# Fitting a helical minibinder to McbG

A phenylalanine sits in a loop of Escherichia coli McbG, between a methionine and a proline, forming a greasy patch on a surface otherwise rich in charge. That patch and its surroundings are the site for a 94-residue minibinder. Every complex here is a computer model, and every outcome is a prediction rather than a measurement.

The target, McbG: MDIIEKRITKRHLSESELSGVNYYNCIFERIQLDNFNFRDCEFEKCRFVNCSIKNLKLNFFKLIDCEFKDCLLQGVNAADIMFPCTFSLVNCDLRFVDFISLRLQKSIFLSCRFRDCLFEETDLRKSDFTGSEFNNTEFRHSDLSHCDFSMTEGLDINPEINRILSIKIPQEAGLKILKRMGVVVGG

The starting binder: RRYEDLDFDRMDDDELYDAYARVSRGLRRFLRERRERGDGERERERDQELDAFLREAERIFTGNPKNPREELRRFLEEIIDKIGEDPLDDFLRS

The binder's first helix gathers Y17, Y20 and A21 around that phenylalanine, target F83, then runs across the neighboring strands. Its second helix meets target D40, F60, K62 and M82. Each design below is made from the incumbent, the best binder so far, and compared with it.

## The F83 loop and its charged surroundings

Following Y17Q/R29Y/E58Y, how does the binder compare with the start? It is predicted to bind far worse. The edits remove a ring lying against target F83 and R103, plus a salt bridge to target K62. Any relief from removing binder R29's charge near target K45 seems insufficient, though the model cannot place the new binder reliably.

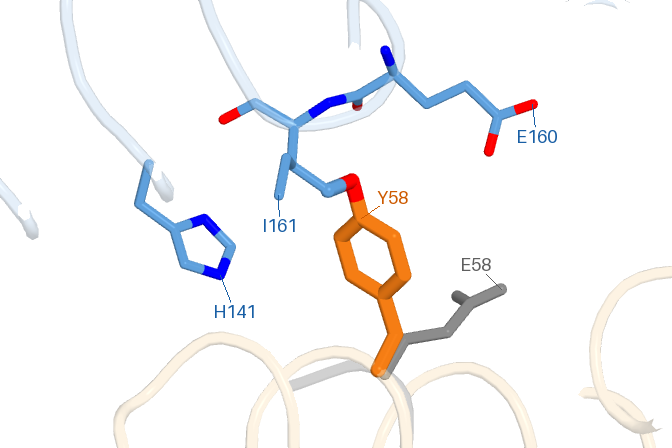
E58Y near target H141, E160 and I161, with the old binder overlaid on the new pose, the old side chain gray, the new one orange and target residues blue. Throughout, dashed lines are the polar contacts of just the one model drawn; the description keeps to bonds found in a majority of the models.

Could Y20P/R29Y/E58Y strengthen binding? No, the prediction is far weaker binding, with no dependable pose. Binder Y20 normally rests on target F83, and proline both removes that ring and tends to break helices. The other two edits are shared with the previous design, so proline cannot take all the blame.

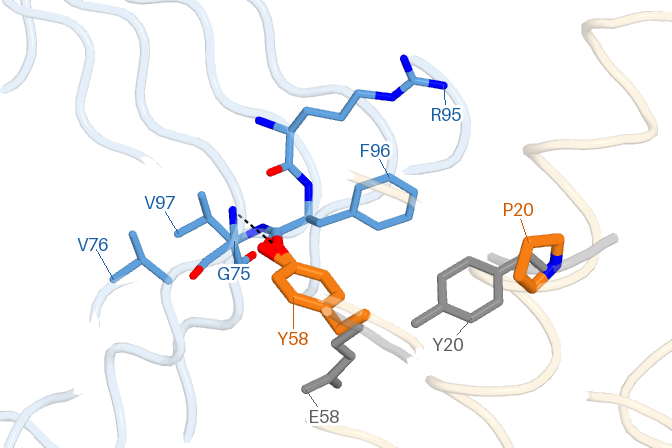
E58Y and Y20P with target G75, V76, R95, F96 and V97, the old binder overlaid on the new pose.

Is the S24I/R32N/T62I version a better binder? No, it is modeled as a far poorer one. Originally, binder S24 grazes target P84, R32 lies on target Y24 and pairs with E44, and T62 touches target M82 while hydrogen-bonding to the F83 backbone. Asparagine lacks arginine's charge and isoleucine lacks threonine's hydroxyl, plausible costs that the uncertain new pose cannot confirm.

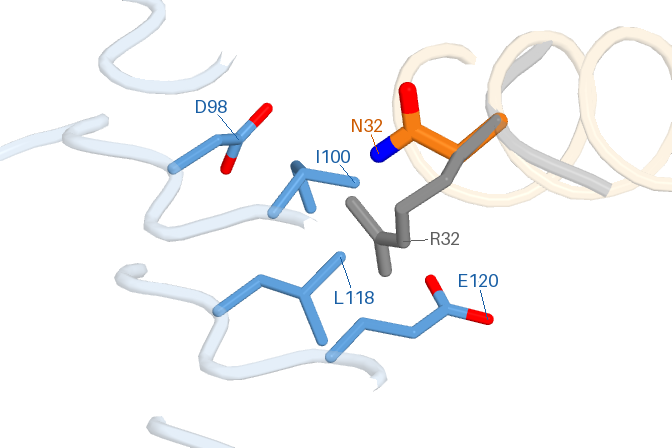
R32N with target D98, I100, L118 and E120, the old binder overlaid on the new pose.

Is D14W/R55G expected to raise or lower affinity? It is expected to lower it sharply. Binder D14 forms salt bridges with target R103 and R125, while binder R55 pairs with target D40 and leans on F60. Both charges vanish, and glycine may loosen the second helix too. No convincing docking emerges.

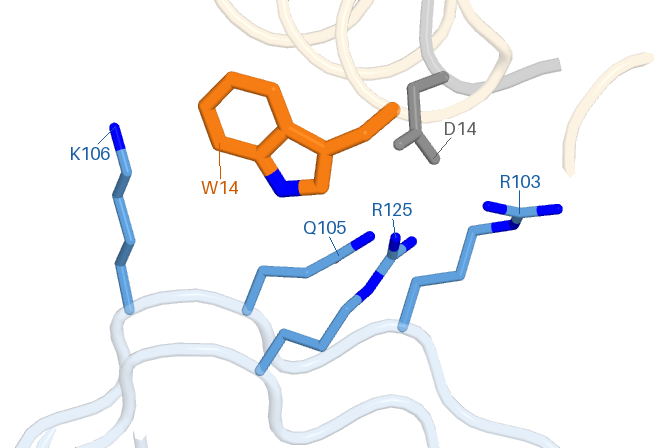
D14W with target R103, Q105, K106 and R125.

After D14E/Y17M/R55D, how well does the binder hold on? Far less well, the model predicts, and its placement is unclear. Glutamate keeps binder D14's charge, but methionine replaces the ring against target F83, and aspartate puts an acid where R55 paired with target D40. Repulsion there is a reasonable suspect, though untested alone.

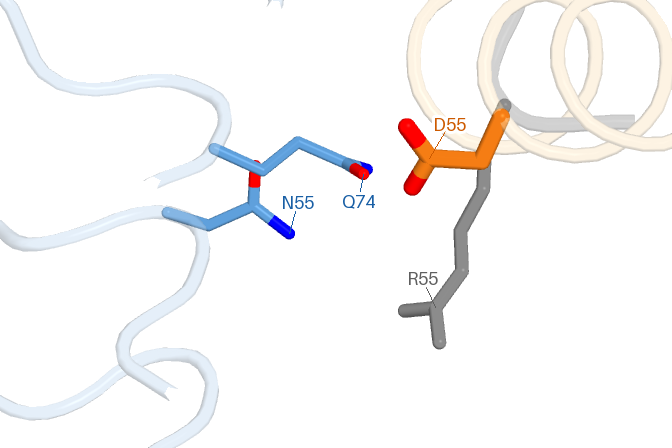
R55D with target N55 and Q74, the old binder overlaid on the new pose.

Is R28K/R59F/T62F expected to increase affinity? No, a large decrease is expected. In the incumbent, R28 pairs with target E42 and touches I64, while binder R59 only brushes target F60 and M82. Two new rings might crowd this region, and T62F gives up the hydroxyl near the target backbone. Without a trustworthy pose these remain guesses, and the start stays the incumbent.

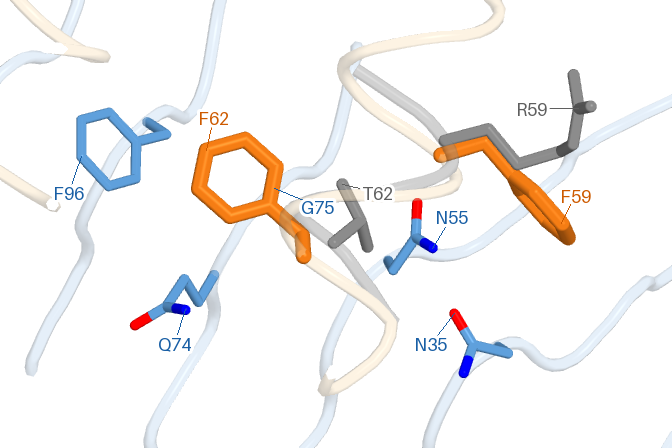
T62F and R59F with target N35, N55, Q74, G75 and F96, the old binder overlaid on the new pose.

## Around target D40, E42 and K62

Following E58D/N64K, how does binding compare with the incumbent's? It is predicted to be better. The shorter acid at binder 58 keeps its packing and salt bridge with target K62. Binder K64 reaches from a loop to target S101, where asparagine had no lasting contact, and binder S24, R25 and F61 settle against target P84, I64 and F83, respectively. The fit seems closer, though neither edit can claim it alone. Both carry forward.

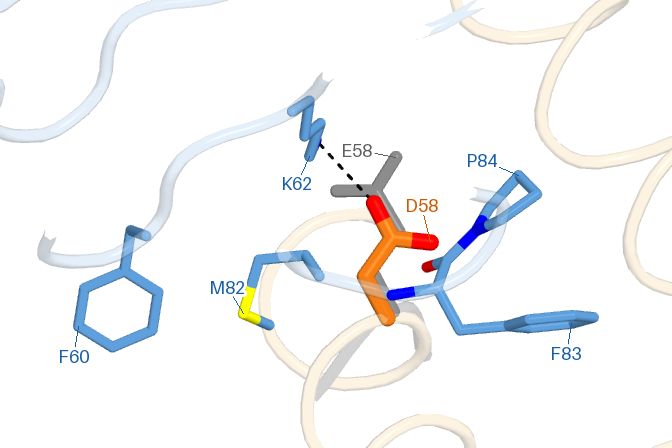
E58D with target F60, K62, M82, F83 and P84.

Could Y20H/R28S/R93N boost binding? No, predicted binding stays about level, so the incumbent stands. Histidine still offers target F83 a ring. Serine at binder 28 trades salt bridges with target E42 and E44, and packing against I64, for a hydrogen bond to E42, suggesting that the long arginine is dispensable. Binder position 93 makes no regular contact either way.

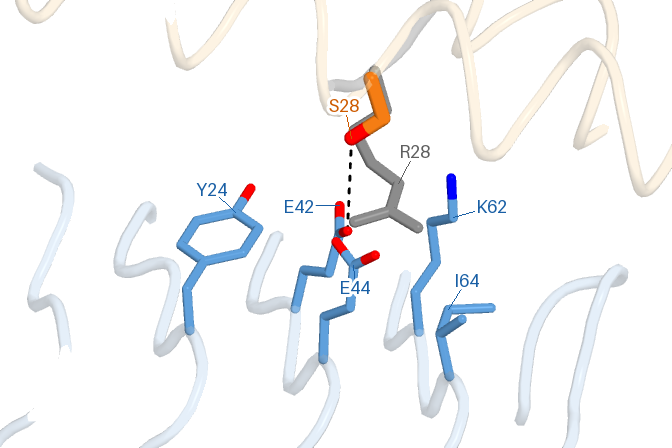
R28S with target Y24, E42, E44, K62 and I64.

Does R55K/K66E make a better binder? No, it is modeled as on par and is set aside. Binder K55 loses arginine's salt bridge to target D40 and just skims target K62, while neither residue at binder 66 engages the target. That salt bridge appears expendable here.

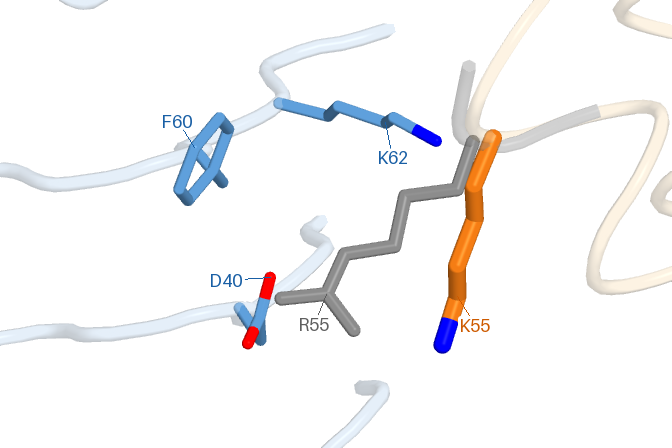
R55K with target D40, F60 and K62.

Should E4R/R34D/R55K enhance or reduce affinity? Neither is expected, and the incumbent is kept. The charge reversals at binder 4 and 34 fall outside the interface, which may be why they are tolerated. Lysine at binder 55 again lets go of target D40 without an evident net cost.

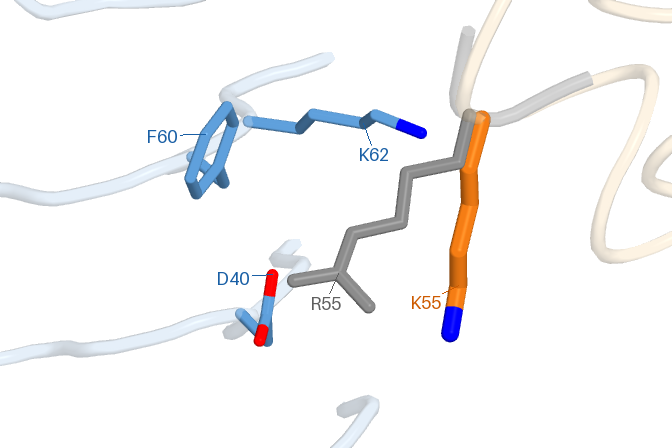
R55K beside target D40, F60 and K62.

## The ends of the first helix

After D14Y/R55K, how well does the design bind? Less well than the incumbent, by prediction. Tyrosine rests on target Q105 but surrenders the salt bridges to R103 and R125, even as binder D13 picks up the one to R103. Binder K55 also loses its pairing with target D40. Since the previous two designs tolerate R55K, losing the acid at binder 14 is the likelier cause.

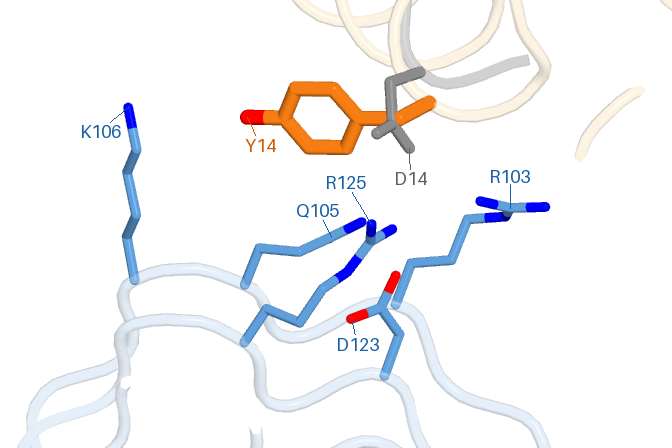
D14Y with target R103, Q105, K106, D123 and R125.

Is D13I/E36L/D51E expected to increase affinity? Yes, an increase is expected, and all three edits join the incumbent. Binder L36 lies against target I4, as glutamate did, and is plausibly a better partner for that hydrophobic side chain. Binder 13 still only grazes target R103, and binder 51 has no consistent partner. The contacts change too little to say which edit matters.

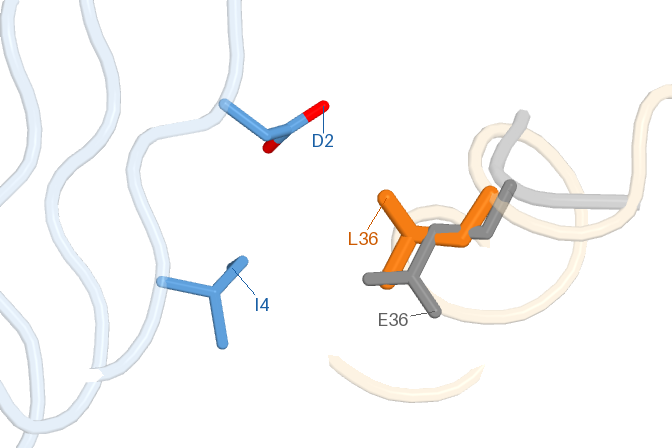
E36L with target D2 and I4.

## The acidic patch beside target F60

With F53L/R55K, how does the binder compare with the incumbent? It is predicted to bind comparably, and the edits are not kept. Binder 53 stays out of the interface. This time binder K55 retains the salt bridge to target D40, although arginine's packing against target F60 is lost.

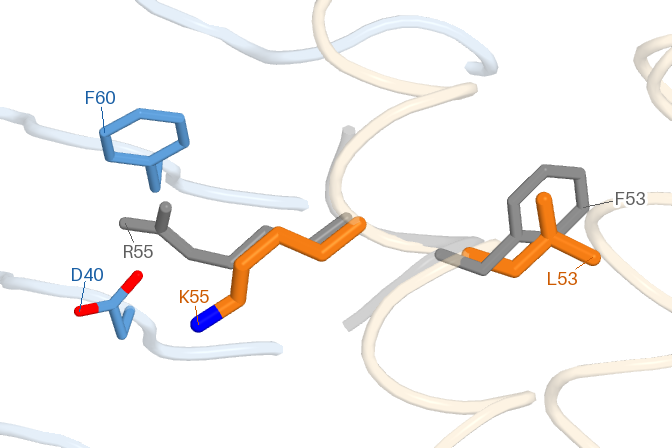
R55K and F53L with target D40 and F60.

Could R28S/R34D/R55K tighten binding? Yes, a slight gain is predicted, making this the incumbent. Binder R28 paired with target E42 but also lay against the positive target K62. Serine hydrogen-bonds to E42 instead, perhaps easing repulsion at the price of some packing. Binder K55 holds both target D40 and F60, and binder D34 stays clear of the target. Each edit has appeared in a design that came out level, so the small benefit may depend on context.

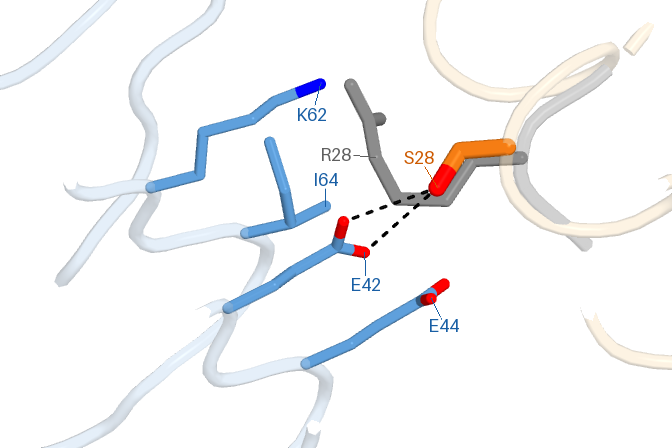
R28S with target E42, E44, K62 and I64.

## The F83 and R103 loops

Is the Y17E/R29F/D58Y version the better binder? No, it is computed to be poorer. Binder E17 still touches target F83 and gains a salt bridge to R103, but binder D14 loses its own to that arginine. Binder F29 abandons the pairing that R29 now makes with target E44. Binder Y58 spreads over target F60, K62 and P84 while giving up the salt bridge to K62. The added contacts apparently fail to repay the lost ring at 17 and the lost charge pairs.

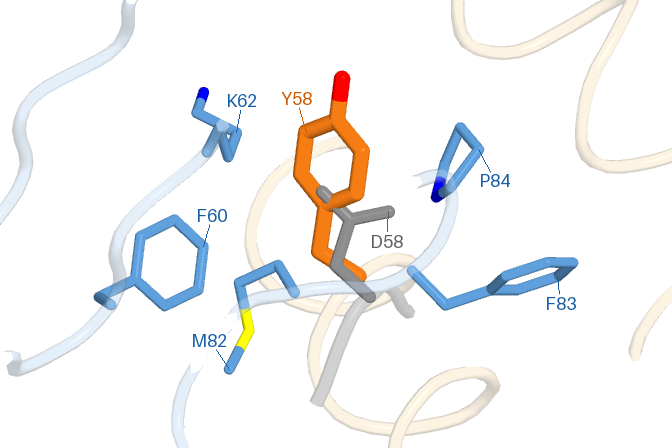
D58Y with target F60, K62, M82, F83 and P84.

Is Y20K/K64A/R93N expected to help or hurt affinity? It is expected to hurt, leaving the incumbent in place. Lysine at binder 20 still reaches target F83, but with a flexible, charged chain in place of a ring. Alanine erases binder K64's contact with target S101 and the salt bridge it now makes to E121. Either change could explain the decline, whereas R93N remains away from the interface.

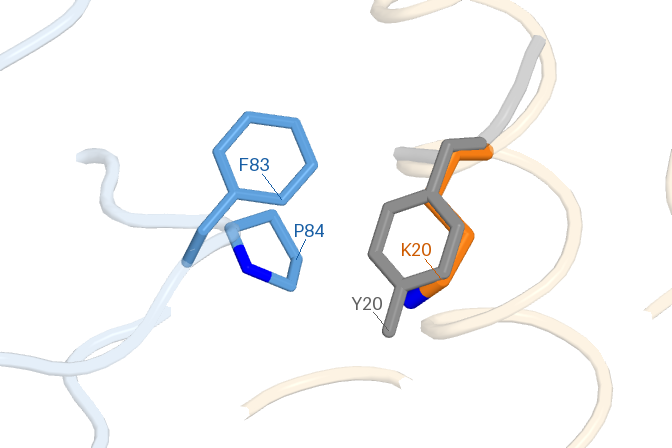
Y20K with target F83 and P84.

## The whole interface

The best design overall carries D13I/R28S/R34D/E36L/D51E/R55K/E58D/N64K. It is predicted to bind far better than the start, and its interface is modeled with confidence.

Its sequence: RRYEDLDFDRMDIDELYDAYARVSRGLSRFLREDRLRGDGERERERDQELEAFLKEADRIFTGKPKNPREELRRFLEEIIDKIGEDPLDDFLRS

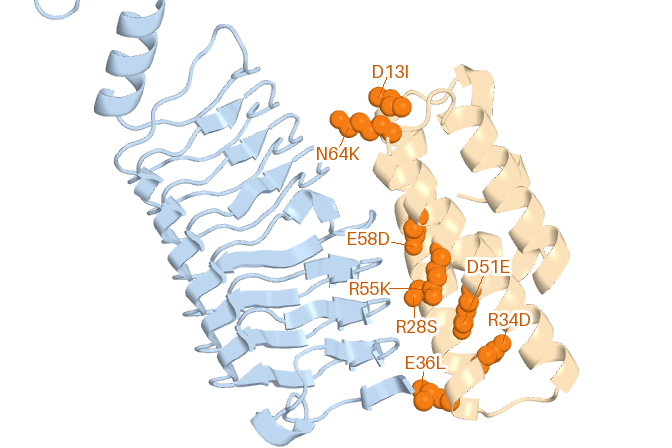
The final complex, with the target pale blue, the binder pale orange and side chains that differ from the start shown as orange spheres.

What does McbG want from a binder? Because the edits come in groups, the preferences at single positions are inferences. The predictions favor a hydrophobic cradle for target F83 and P84, with tyrosine at binder 17, a ring such as tyrosine or histidine at 20, and the small A21 and S24 alongside. Binder T62 adds a hydrogen bond to the loop's backbone, and leucine at binder 36 suits target I4.

Around that core, they favor complementary charges: an acid at binder 14 for target R103 and R125, aspartate at binder 58 for target K62, and lysine at binder 64 for target S101 and E121. Binder R29 and R32 pair with target E44, and binder R35 with target D2. Either arginine or lysine serves at binder 55, near target D40, while serine is enough at binder 28 for target E42.

The edits to avoid are those that recur in designs with weaker predicted binding: removing the rings at binder 17 or 20, trading the acids at 14 or 58 for aromatics, dropping the positive charge at 29 or 55, and replacing T62 with a larger hydrophobic residue.